# Edits to a minibinder against the phosphohistidine phosphatase SixA

An arginine on a β-strand stood out at the binding site of SixA, a phosphohistidine phosphatase from an Elusimicrobiota bacterium. The site also included a histidine, short hydrophobic stretches and the leucine that ends the chain. All structures and binding effects described here were computed, not measured.

Target sequence: MKGYMEIVFMRHANALSAREAGVHSDGERPLSENGVREAREAAEELAGRGFRPSAIVTSPLRRAMQTAQQAAAVFPGTDIHPEPGLASASDPAELAKSLIRDAAGPILVVGHHPAIGLMAAPFLGKAFSFSTAGFLRLAIAADGEVSVLDSRGCEEL

Starting binder, 89 residues: GLADVFRFVAEKAKKEPNGDPEQIKLLEKLADVVGKDPKEYKKYFLEFTVAVAKNPPDGDGFDHLIDVQVKQLKGEVTEEDFEEVKSKF

Computed backbone of the complex, before any changes:
Amino acid sequence: MKGYMEIVFMRHANALSAREAGVHSDGERPLSENGVREAREAAEELAGRGFRPSAIVTSPLRRAMQTAQQAAAVFPGTDIHPEPGLASASDPAELAKSLIRDAAGPILVVGHHPAIGLMAAPFLGKAFSFSTAGFLRLAIAADGEVSVLDSRGCEEL
Amino acid sequence: GLADVFRFVAEKAKKEPNGDPEQIKLLEKLADVVGKDPKEYKKYFLEFTVAVAKNPPDGDGFDHLIDVQVKQLKGEVTEEDFEEVKSKF
């Protein structure tokens, strides 16, 4: 019996500036209307490809949380877990490894450029650039074999 | 083009009291090599990516800079894109 774990790395969707939103800090910047739509569309594409997360792990910043909320609407019953390290990480590669080590099943990880693109590096040996709501979906076998299952809006660096 | 954007962003960051010297230096290096030396561009862009991850700037300007860089990697970037990203700084 073969076991594997799936992880999706996703950059938060398009957000308003603090000025456009009338908020006082970067962490309060909400998604734009286009960002709400693109977050939902990205999650729907993942669902259409057969991805079923057991949890969504997200930066606690508003724009990432809202992206995760749009994804959760596509995956009913899936809990959202804030992870402060996704907002500001000194070692994104180590954070990625710890999230996989602790996961009970497939996870969706919502983070920020550029850290989200560095999180794939321990598994593929390269970093990626992401569009807003872009994603990279990996399967990681128990023996450490890594496959790219699909992607949207990301380019190898 | 993108070299001018990198230089513009570097100059703006130099004037900010919270500007990160490592990020500024890397932006200047990126401006010197983009479109001229693909190996050095990739090296400096990775270093810049790491520097930003360690000390993320406030605001949405860097989000827009990344969006333009991704468009350029896809061959989809326009002059309007360059002017738009500069307007965020």
């Amino acid at each position: 019996m073969k076991g594997y774990m799936e992880i999706v790395f996703m950059r938060h969707a398009n957000a308003l500036s603090a000025r456009e939103a009338g908020v006082h800090s970067d962490g309060e910047r909400p998604l734009s209307e286009n960002g709400v739509r693109e977050a939902r569309e990205a999650a729907e594409e993942l669902a259409g490809r057969g991805f079923r997360p057991s949890a969504i792990v997200t930066s606690p910043l508003r724009r990432a949380m809202q992206t995760a909320q749009q994804a959760a609407a596509v995956f009913p019953g899936t809990d959202i877990h804030p992870e402060p390290g996704l907002a500001s990480a000194s070692d994104p590669a180590e954070l990625a490894k710890s999230l996989i080590r602790d996961a009970a099943g497939p996870i969706l990880v919502v983070g920020h450029h550029p850290a989200i693109g560095l999180m794939a590096a321990p598994f593929l040996g390269k970093a990626f650039s992401f569009s807003t709501a872009g994603f990279l979906r990996l399967a990681i076998a128990a023996d450490g074999e890594v496959s790219v299952l699909d992607s949207r809006g990301c380019e190898e660096l | 083009g993108l070299a001018d954007v990198f230089r513009f962003v570097a100059e703006k960051a130099k004037k900010e009291p919270n500007g990160d010297p490592e990020q500024i230096k890397l932006l200047e290096k990126l401006a010197d090599v983009v479109g001229k030396d693909p190996k050095e561009y990739k090296k400096y862009f990775l270093e810049f990516t790491v520097a930003v991850a360690k000390n993320p700037p406030d605001g949405d300007g860097f989000d827009h800079l990344i969006d333009v860089q991704v468009k350029q990697l896809k061959g989809e970037v326009t002059e309007e894109d360059f002017e738009e990203v500069k307007s965020k700084f």

The binder faced the target mainly through helices 3 and 4 and the loop between them. A script chose the edits, all in the binder. Each design was built from and compared with the best so far, called the reference, which was initially the starting binder.

## Design 1: p.Phe45Leu/p.Leu73Pro/p.Lys74Asp

Binder Phe45 rested on target Leu157, Leu73 grazed target Ser129 and Glu155, and Lys74 lay against Glu155. The mutant was classified as affinity-reducing in the prediction and was dropped. It could not be placed reliably on the target. Proline may have disrupted helix 4, and aspartate may have repelled Glu155, but neither effect was isolated.

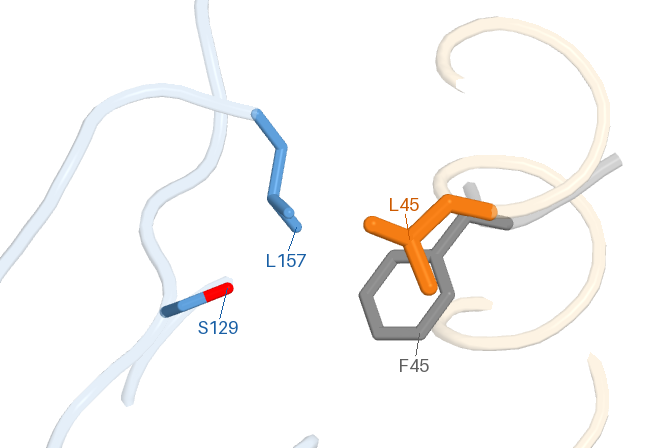
The p.Phe45Leu edit near target Ser129 and Leu157, with the old side chain gray, the new one orange and target residues blue. These views use one predicted model apiece and draw its polar contacts as dashes; the text counts only contacts that most of the models share.

## Design 2: p.Asp63Asn

Asp63, in binder helix 4, formed salt bridges with target Arg11 and Arg29. The edit left predicted binding essentially as it was, and the reference stood. The uncharged Asn63 only brushed target Arg11, His113 and Pro114, while binder Asp60 paired with Arg29, possibly compensating.

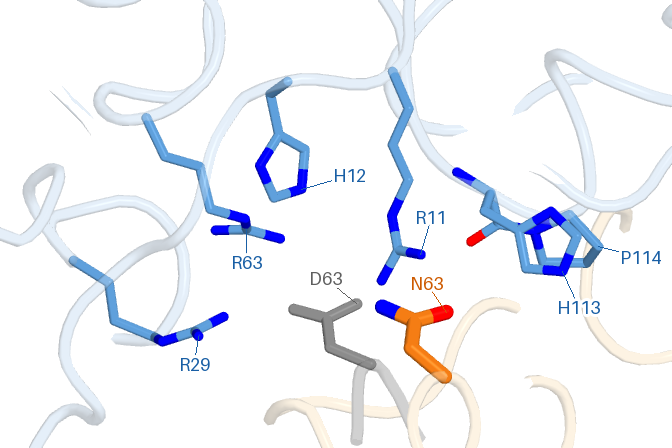
The p.Asp63Asn edit among target Arg11, Arg29, His113 and Pro114.

## Design 3: p.Gln69Ala

Gln69, in binder helix 4, had no persistent target contact. The predicted effect on binding was strongly favorable, and this design became the reference. Ala69 also stayed clear of the target, but binder Val70 gained contact with target Leu157 as binder Phe45 loosened from it. Alanine favors helices and may have shifted how the binder sat, although the contacts did not explain so large a gain.

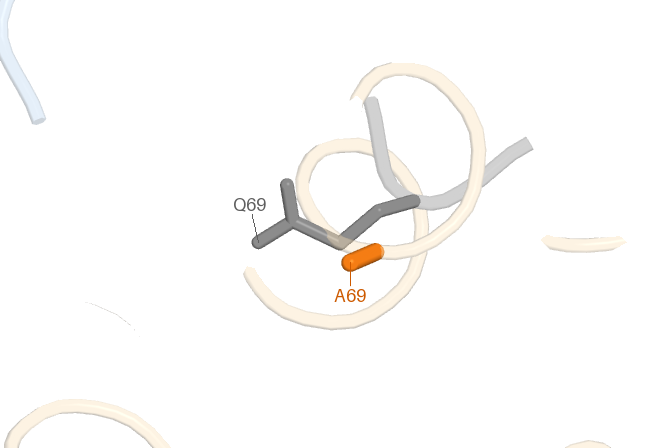
The p.Gln69Ala edit, with the old binder overlaid on the new pose and no target residue close enough to draw.

## Design 4: p.Asp63Asn

In the Ala69 reference, binder Asp63 only skimmed target Arg11 and His113. The mutant was classified as strongly affinity-reducing in the model and was discarded. Asn63 lightly touched those residues and target Pro114. Binder Phe45 and Leu46 settled onto target Leu157, and Asp60 bridged to target Arg29. These contacts did not account for the loss, but the contrast with design 2 suggested that the edit's effect depended on its background.

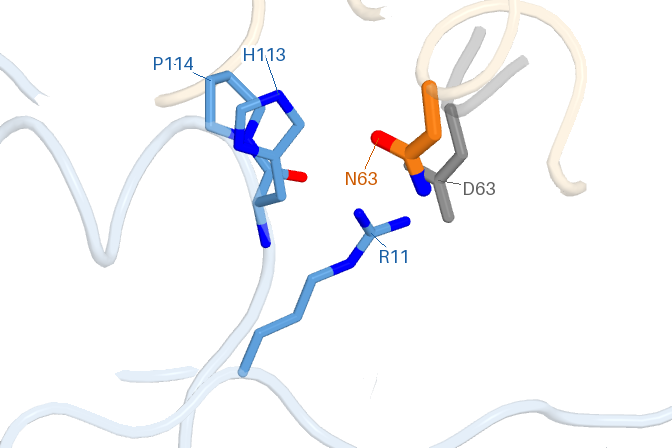
The p.Asp63Asn edit beside target Arg11, His113 and Pro114.

## Design 5: p.Lys54Tyr/p.Asp67Glu

Lys54, in binder helix 3, lay against target Ser90, and Asp67, in helix 4, formed a salt bridge with target Arg11. Together the edits reduced predicted binding and were not kept. Tyr54 spread across target Ser90, Asp91 and Pro92, Glu67 preserved the bridge, and binder Asp60 paired with target Arg29. Either larger side chain may have fitted less well despite the added contact.

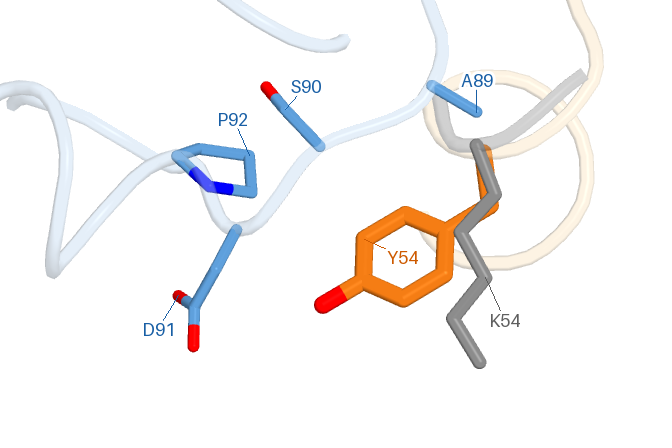
The p.Lys54Tyr edit along target Ser90, Asp91 and Pro92.

## Design 6: p.Asp67Ser

This edit changed only binder Asp67, the salt-bridge partner of target Arg11. The computed verdict on binding was unfavorable, and the reference stood. Ser67 made no lasting target contact, and binder Asp63 took over the bridge. That replacement apparently did not make up for the lost carboxylate.

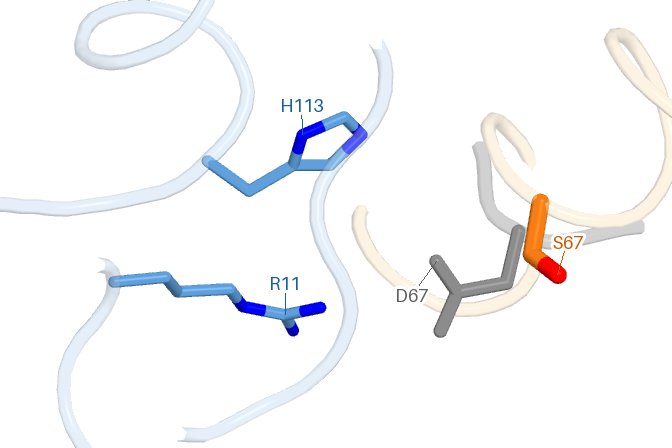
The p.Asp67Ser edit near target Arg11 and His113.

## Design 7: p.Phe45Asn/p.Leu46Glu/p.Pro56Ala

Binder Phe45 and Leu46 both grazed target Leu157, Leu46 also approached target Ala127, and Pro56, in the loop, rested on target Ser88. The mutant was predicted to be strongly affinity-reducing and was dropped. No dependable binding arrangement emerged. Polar side chains probably suited the leucine poorly, and losing proline may have loosened the loop, but the causes could not be separated.

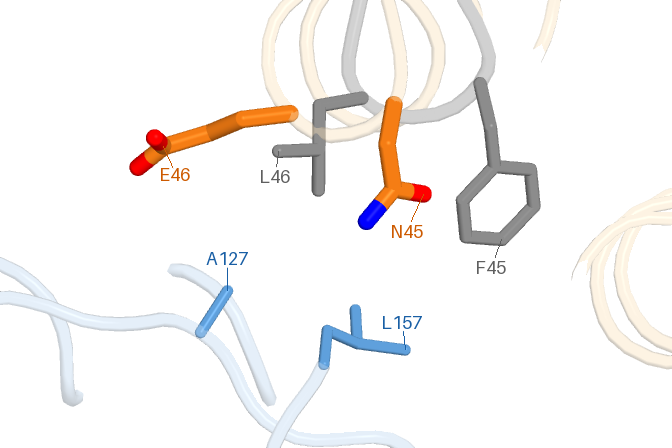
The p.Leu46Glu/p.Phe45Asn edits near target Ala127 and Leu157.

## Design 8: p.Asp67Leu

A hydrophobic side chain replaced binder Asp67, which paired with target Arg11. The edit sharply reduced modelled binding and was not retained. Leu67 made only glancing contact with target Arg11, His113 and Phe130, while binder Asp60 and Asp63 bridged to target Arg29 and Arg11, respectively. Leucine probably fared worse than serine because it offered a polar environment neither charge nor hydrogen bonding.

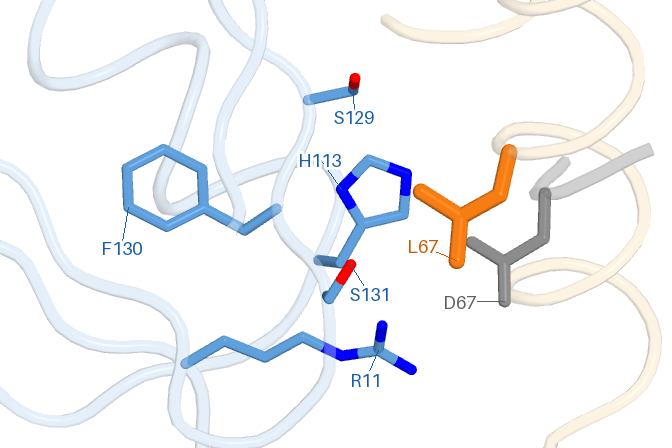
The p.Asp67Leu edit among target Arg11, His113 and Phe130.

## Design 9: p.Val50Arg

Val50, in binder helix 3, sat against target Leu118. The predicted effect on binding was about neutral, so the reference was unchanged. Arg50 maintained the contact, perhaps using its aliphatic stem while leaving its charge in solvent.

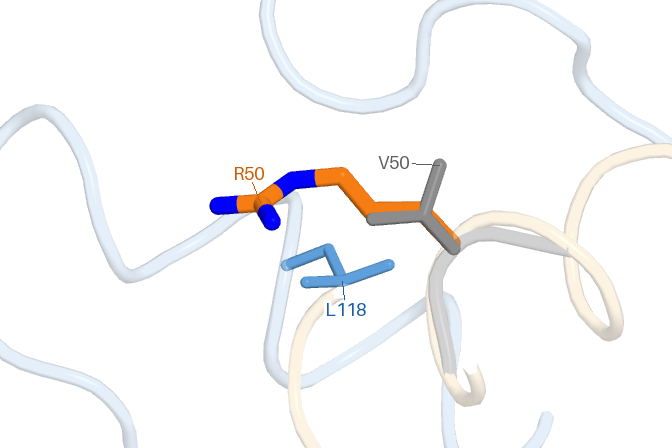
The p.Val50Arg edit beside target Leu118.

## Design 10: p.Asp58Asn/p.Asp60Thr

Asp58, in the binder loop, lay against the like-charged target Asp26, and Asp60, in helix 4, skimmed target Ser17 and Arg29. The mutant was computed to be affinity-reducing and was set aside. Asn58 stayed against Asp26 without the like charge, and Thr60 leaned on Ser17. Any relief from repulsion may have been outweighed by losing an acid near Arg29, although neither edit was tested alone.

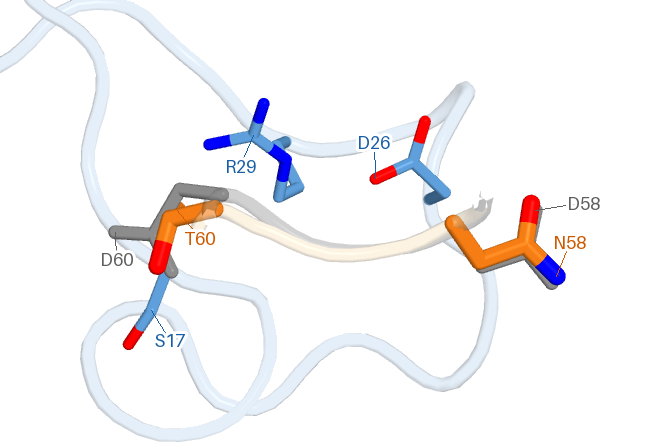
The p.Asp58Asn/p.Asp60Thr edits near target Ser17, Asp26 and Arg29.

## Design 11: p.Thr49Leu/p.Phe82Leu

Thr49, in binder helix 3, rested on target Pro114, whereas Phe82, in helix 5, had no regular target contact. The pair boosted predicted binding, and the reference now carried both edits alongside Ala69. Leu49 kept the Pro114 contact, Leu82 remained off the interface, and binder Asp63 gained a salt bridge with target Arg11. Leucine plausibly suited both the helix and the nonpolar proline ring better than threonine, but a contribution from Leu82 could not be excluded.

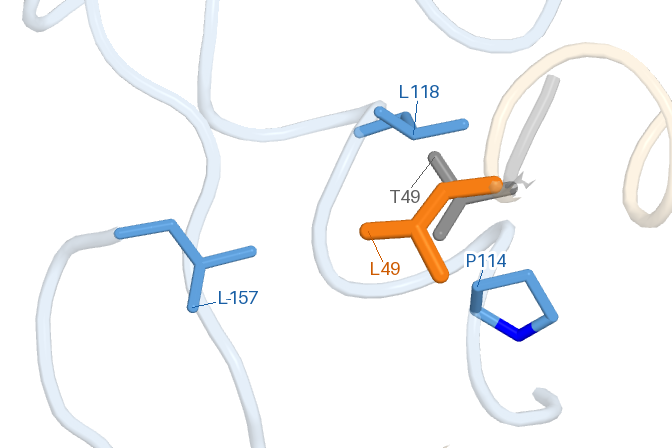
The p.Thr49Leu edit near target Pro114, Leu118 and Leu157.

## Design 12: p.Leu46Lys

In the updated reference, binder Leu46 nestled against target Leu157. The edit was judged unfavorable for predicted binding and was dropped. Lys46 made only slight contact there, and binder Lys42 lost its hydrogen bond to the Leu157 backbone. A flexible, charged side chain probably covered the target leucine less effectively.

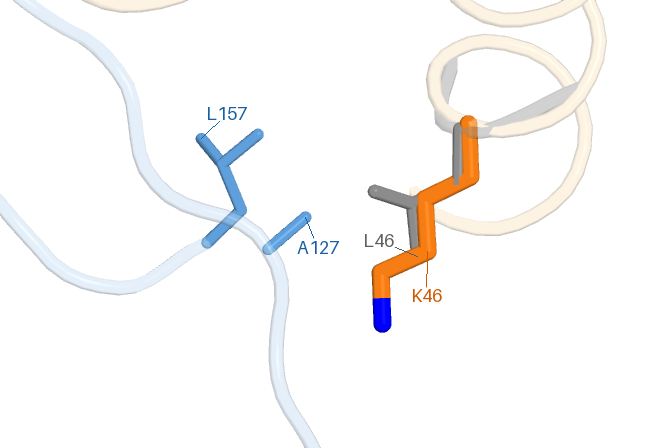
The p.Leu46Lys edit near target Ala127 and Leu157.

## Design 13: p.Leu46Ile/p.Ala53Asp/p.Asp58Glu

Binder Leu46 contacted target Leu157, and Asp58 lay against target Asp26. Ala53, in helix 3, sat on target Ala115 and shared a backbone hydrogen bond with target Ala89. The mutant was classified as strongly affinity-reducing by the calculation and was discarded. Its position on the target was uncertain. A charge in the close, nonpolar setting of Ala53 was a plausible cause, though the other edits may have contributed.

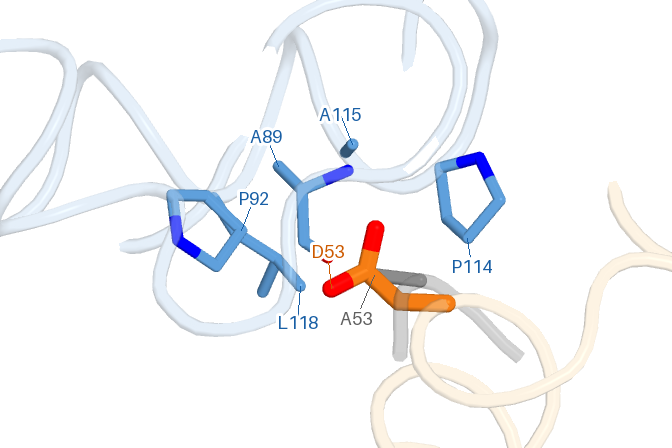
The p.Ala53Asp edit among target Ala89, Pro114, Ala115 and Leu118.

## Design 14: p.Lys54Gln/p.Asp60Ala

Binder Lys54 rested on target Ser90, and Asp60 now lay against target Arg29 in a salt bridge. The edits lowered predicted binding, and the reference stood. Gln54 added a hydrogen bond to the Ser90 backbone, and Ala60 touched target Ser17. Binder Asp63 switched from target Arg11 to Arg29, and binder Lys88 paired with target Glu20, but the backbone bond between binder Ala53 and target Ala89 disappeared. The new interactions apparently did not repay those lost.

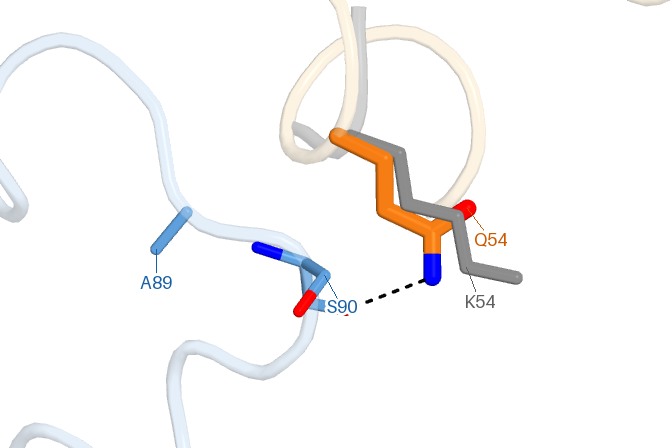
The p.Lys54Gln edit beside target Ala89 and Ser90.

## Design 15: p.Asp60Glu

This edit lengthened binder Asp60, the partner of target Arg29, while preserving its charge. The computed effect on binding was roughly neutral, and it was not carried forward. Glu60 lay against target Ser17 and near the like-charged Glu20, without the Arg29 bridge. Negative charge in this region may therefore have mattered more than that particular pairing.

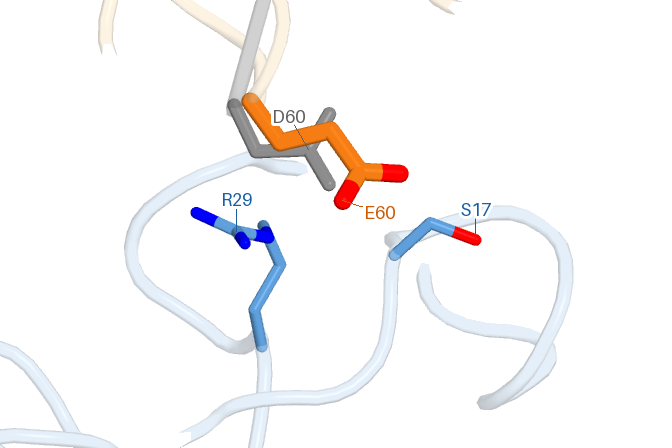
The p.Asp60Glu edit near target Ser17 and Arg29.

## Design 16: p.Leu49Val/p.Ala53Phe/p.Lys54Val

In binder helix 3, Leu49 met target Pro114, Ala53 met target Ala115 and the Ala89 backbone, and Lys54 met target Ser90. The mutant was predicted to be strongly affinity-reducing and was dropped. The model gave no trustworthy placement. Phenylalanine may have been too bulky for position 53, and the β-branched valines may have weakened the helix.

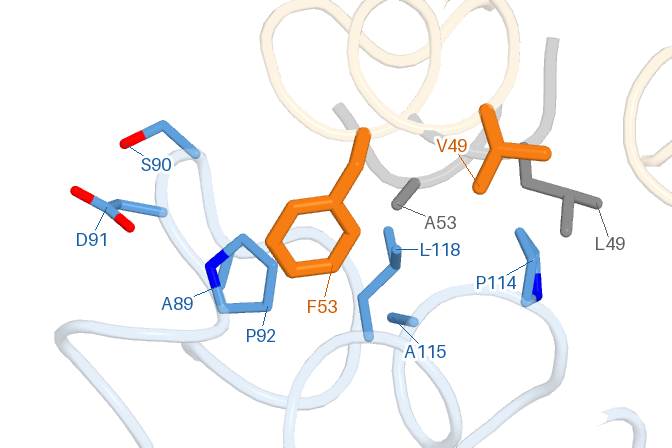
The p.Ala53Phe/p.Leu49Val edits near target Ala89, Pro114, Ala115 and Leu118.

## Design 17: p.Val50Leu/p.Asp63Asn/p.Ala69Gln

Binder Val50 contacted target Leu118, Asp63 bridged to target Arg11, and Ala69, here returned to its starting identity, had no sustained target contact. The combination boosted predicted binding and became the reference. Leu50 stayed on Leu118, Asn63 brushed target Arg11, His113 and Pro114, and Gln69 remained off the interface. Binder Asp67 lost its Arg11 bridge, and Val70 left target Ser129. Leu50 may have improved the hydrophobic fit, and Asn63 may have been better tolerated with Gln69, as in design 2, but no edit could be credited individually.

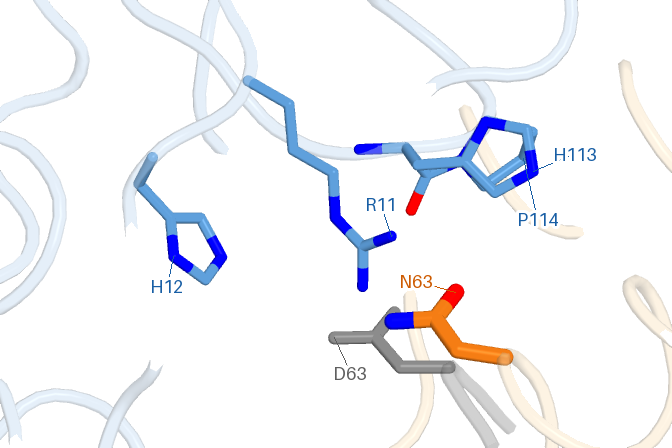
The p.Asp63Asn edit beside target Arg11, His12, His113 and Pro114.

## The final design and what the target favored

Design 17 was the best overall, with a confidently modelled interface and far better predicted binding than the starting binder. Its net edits were p.Thr49Leu/p.Val50Leu/p.Asp63Asn/p.Phe82Leu.

Final sequence: GLADVFRFVAEKAKKEPNGDPEQIKLLEKLADVVGKDPKEYKKYFLEFLLAVAKNPPDGDGFNHLIDVQVKQLKGEVTEEDLEEVKSKF

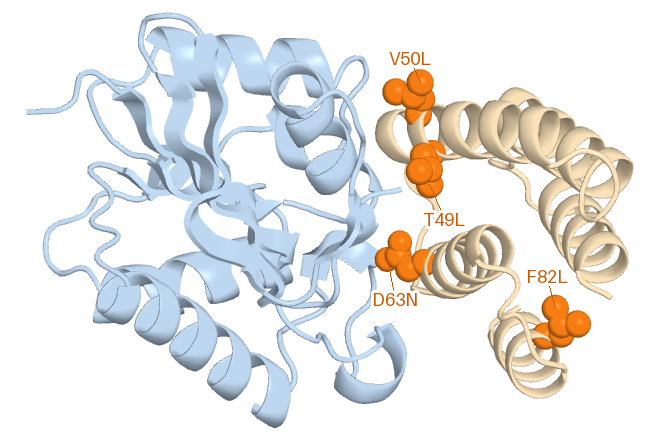
The final complex, with the target pale blue, the binder pale orange and side chains differing from the start as orange spheres.

The predictions favored a hydrophobic binder face over target Pro114, Ala115 and Leu118, supplied by Leu49, Leu50, Val52 and a small Ala53, with Ile66 against target His113 and Pro114. Position 50 also tolerated arginine. Binder Phe45 and Val70 covered target Leu157, and nearby position 46 did better with leucine than lysine.

Polar contacts bordered this face. Backbone hydrogen bonds joined binder Ala53 and Lys54 to the target's Ser88–Ala89 segment, and binder Gly59 to target Asp26. Binder Asp60 paired with target Arg29, and Lys74 with target Glu155. The predictions favored an acid at position 60 and aspartate at 67, although the final design had no salt bridge to target Arg11. Preferences at positions 63 and 69 appeared to depend on the surrounding sequence.

The clearest edits to avoid were serine or leucine at position 67 and lysine at 46. Charge or bulk at 53, replacement of Lys54, polar residues at 45 and proline in helix 4 were also disfavored in the predictions, but only in combination with other edits.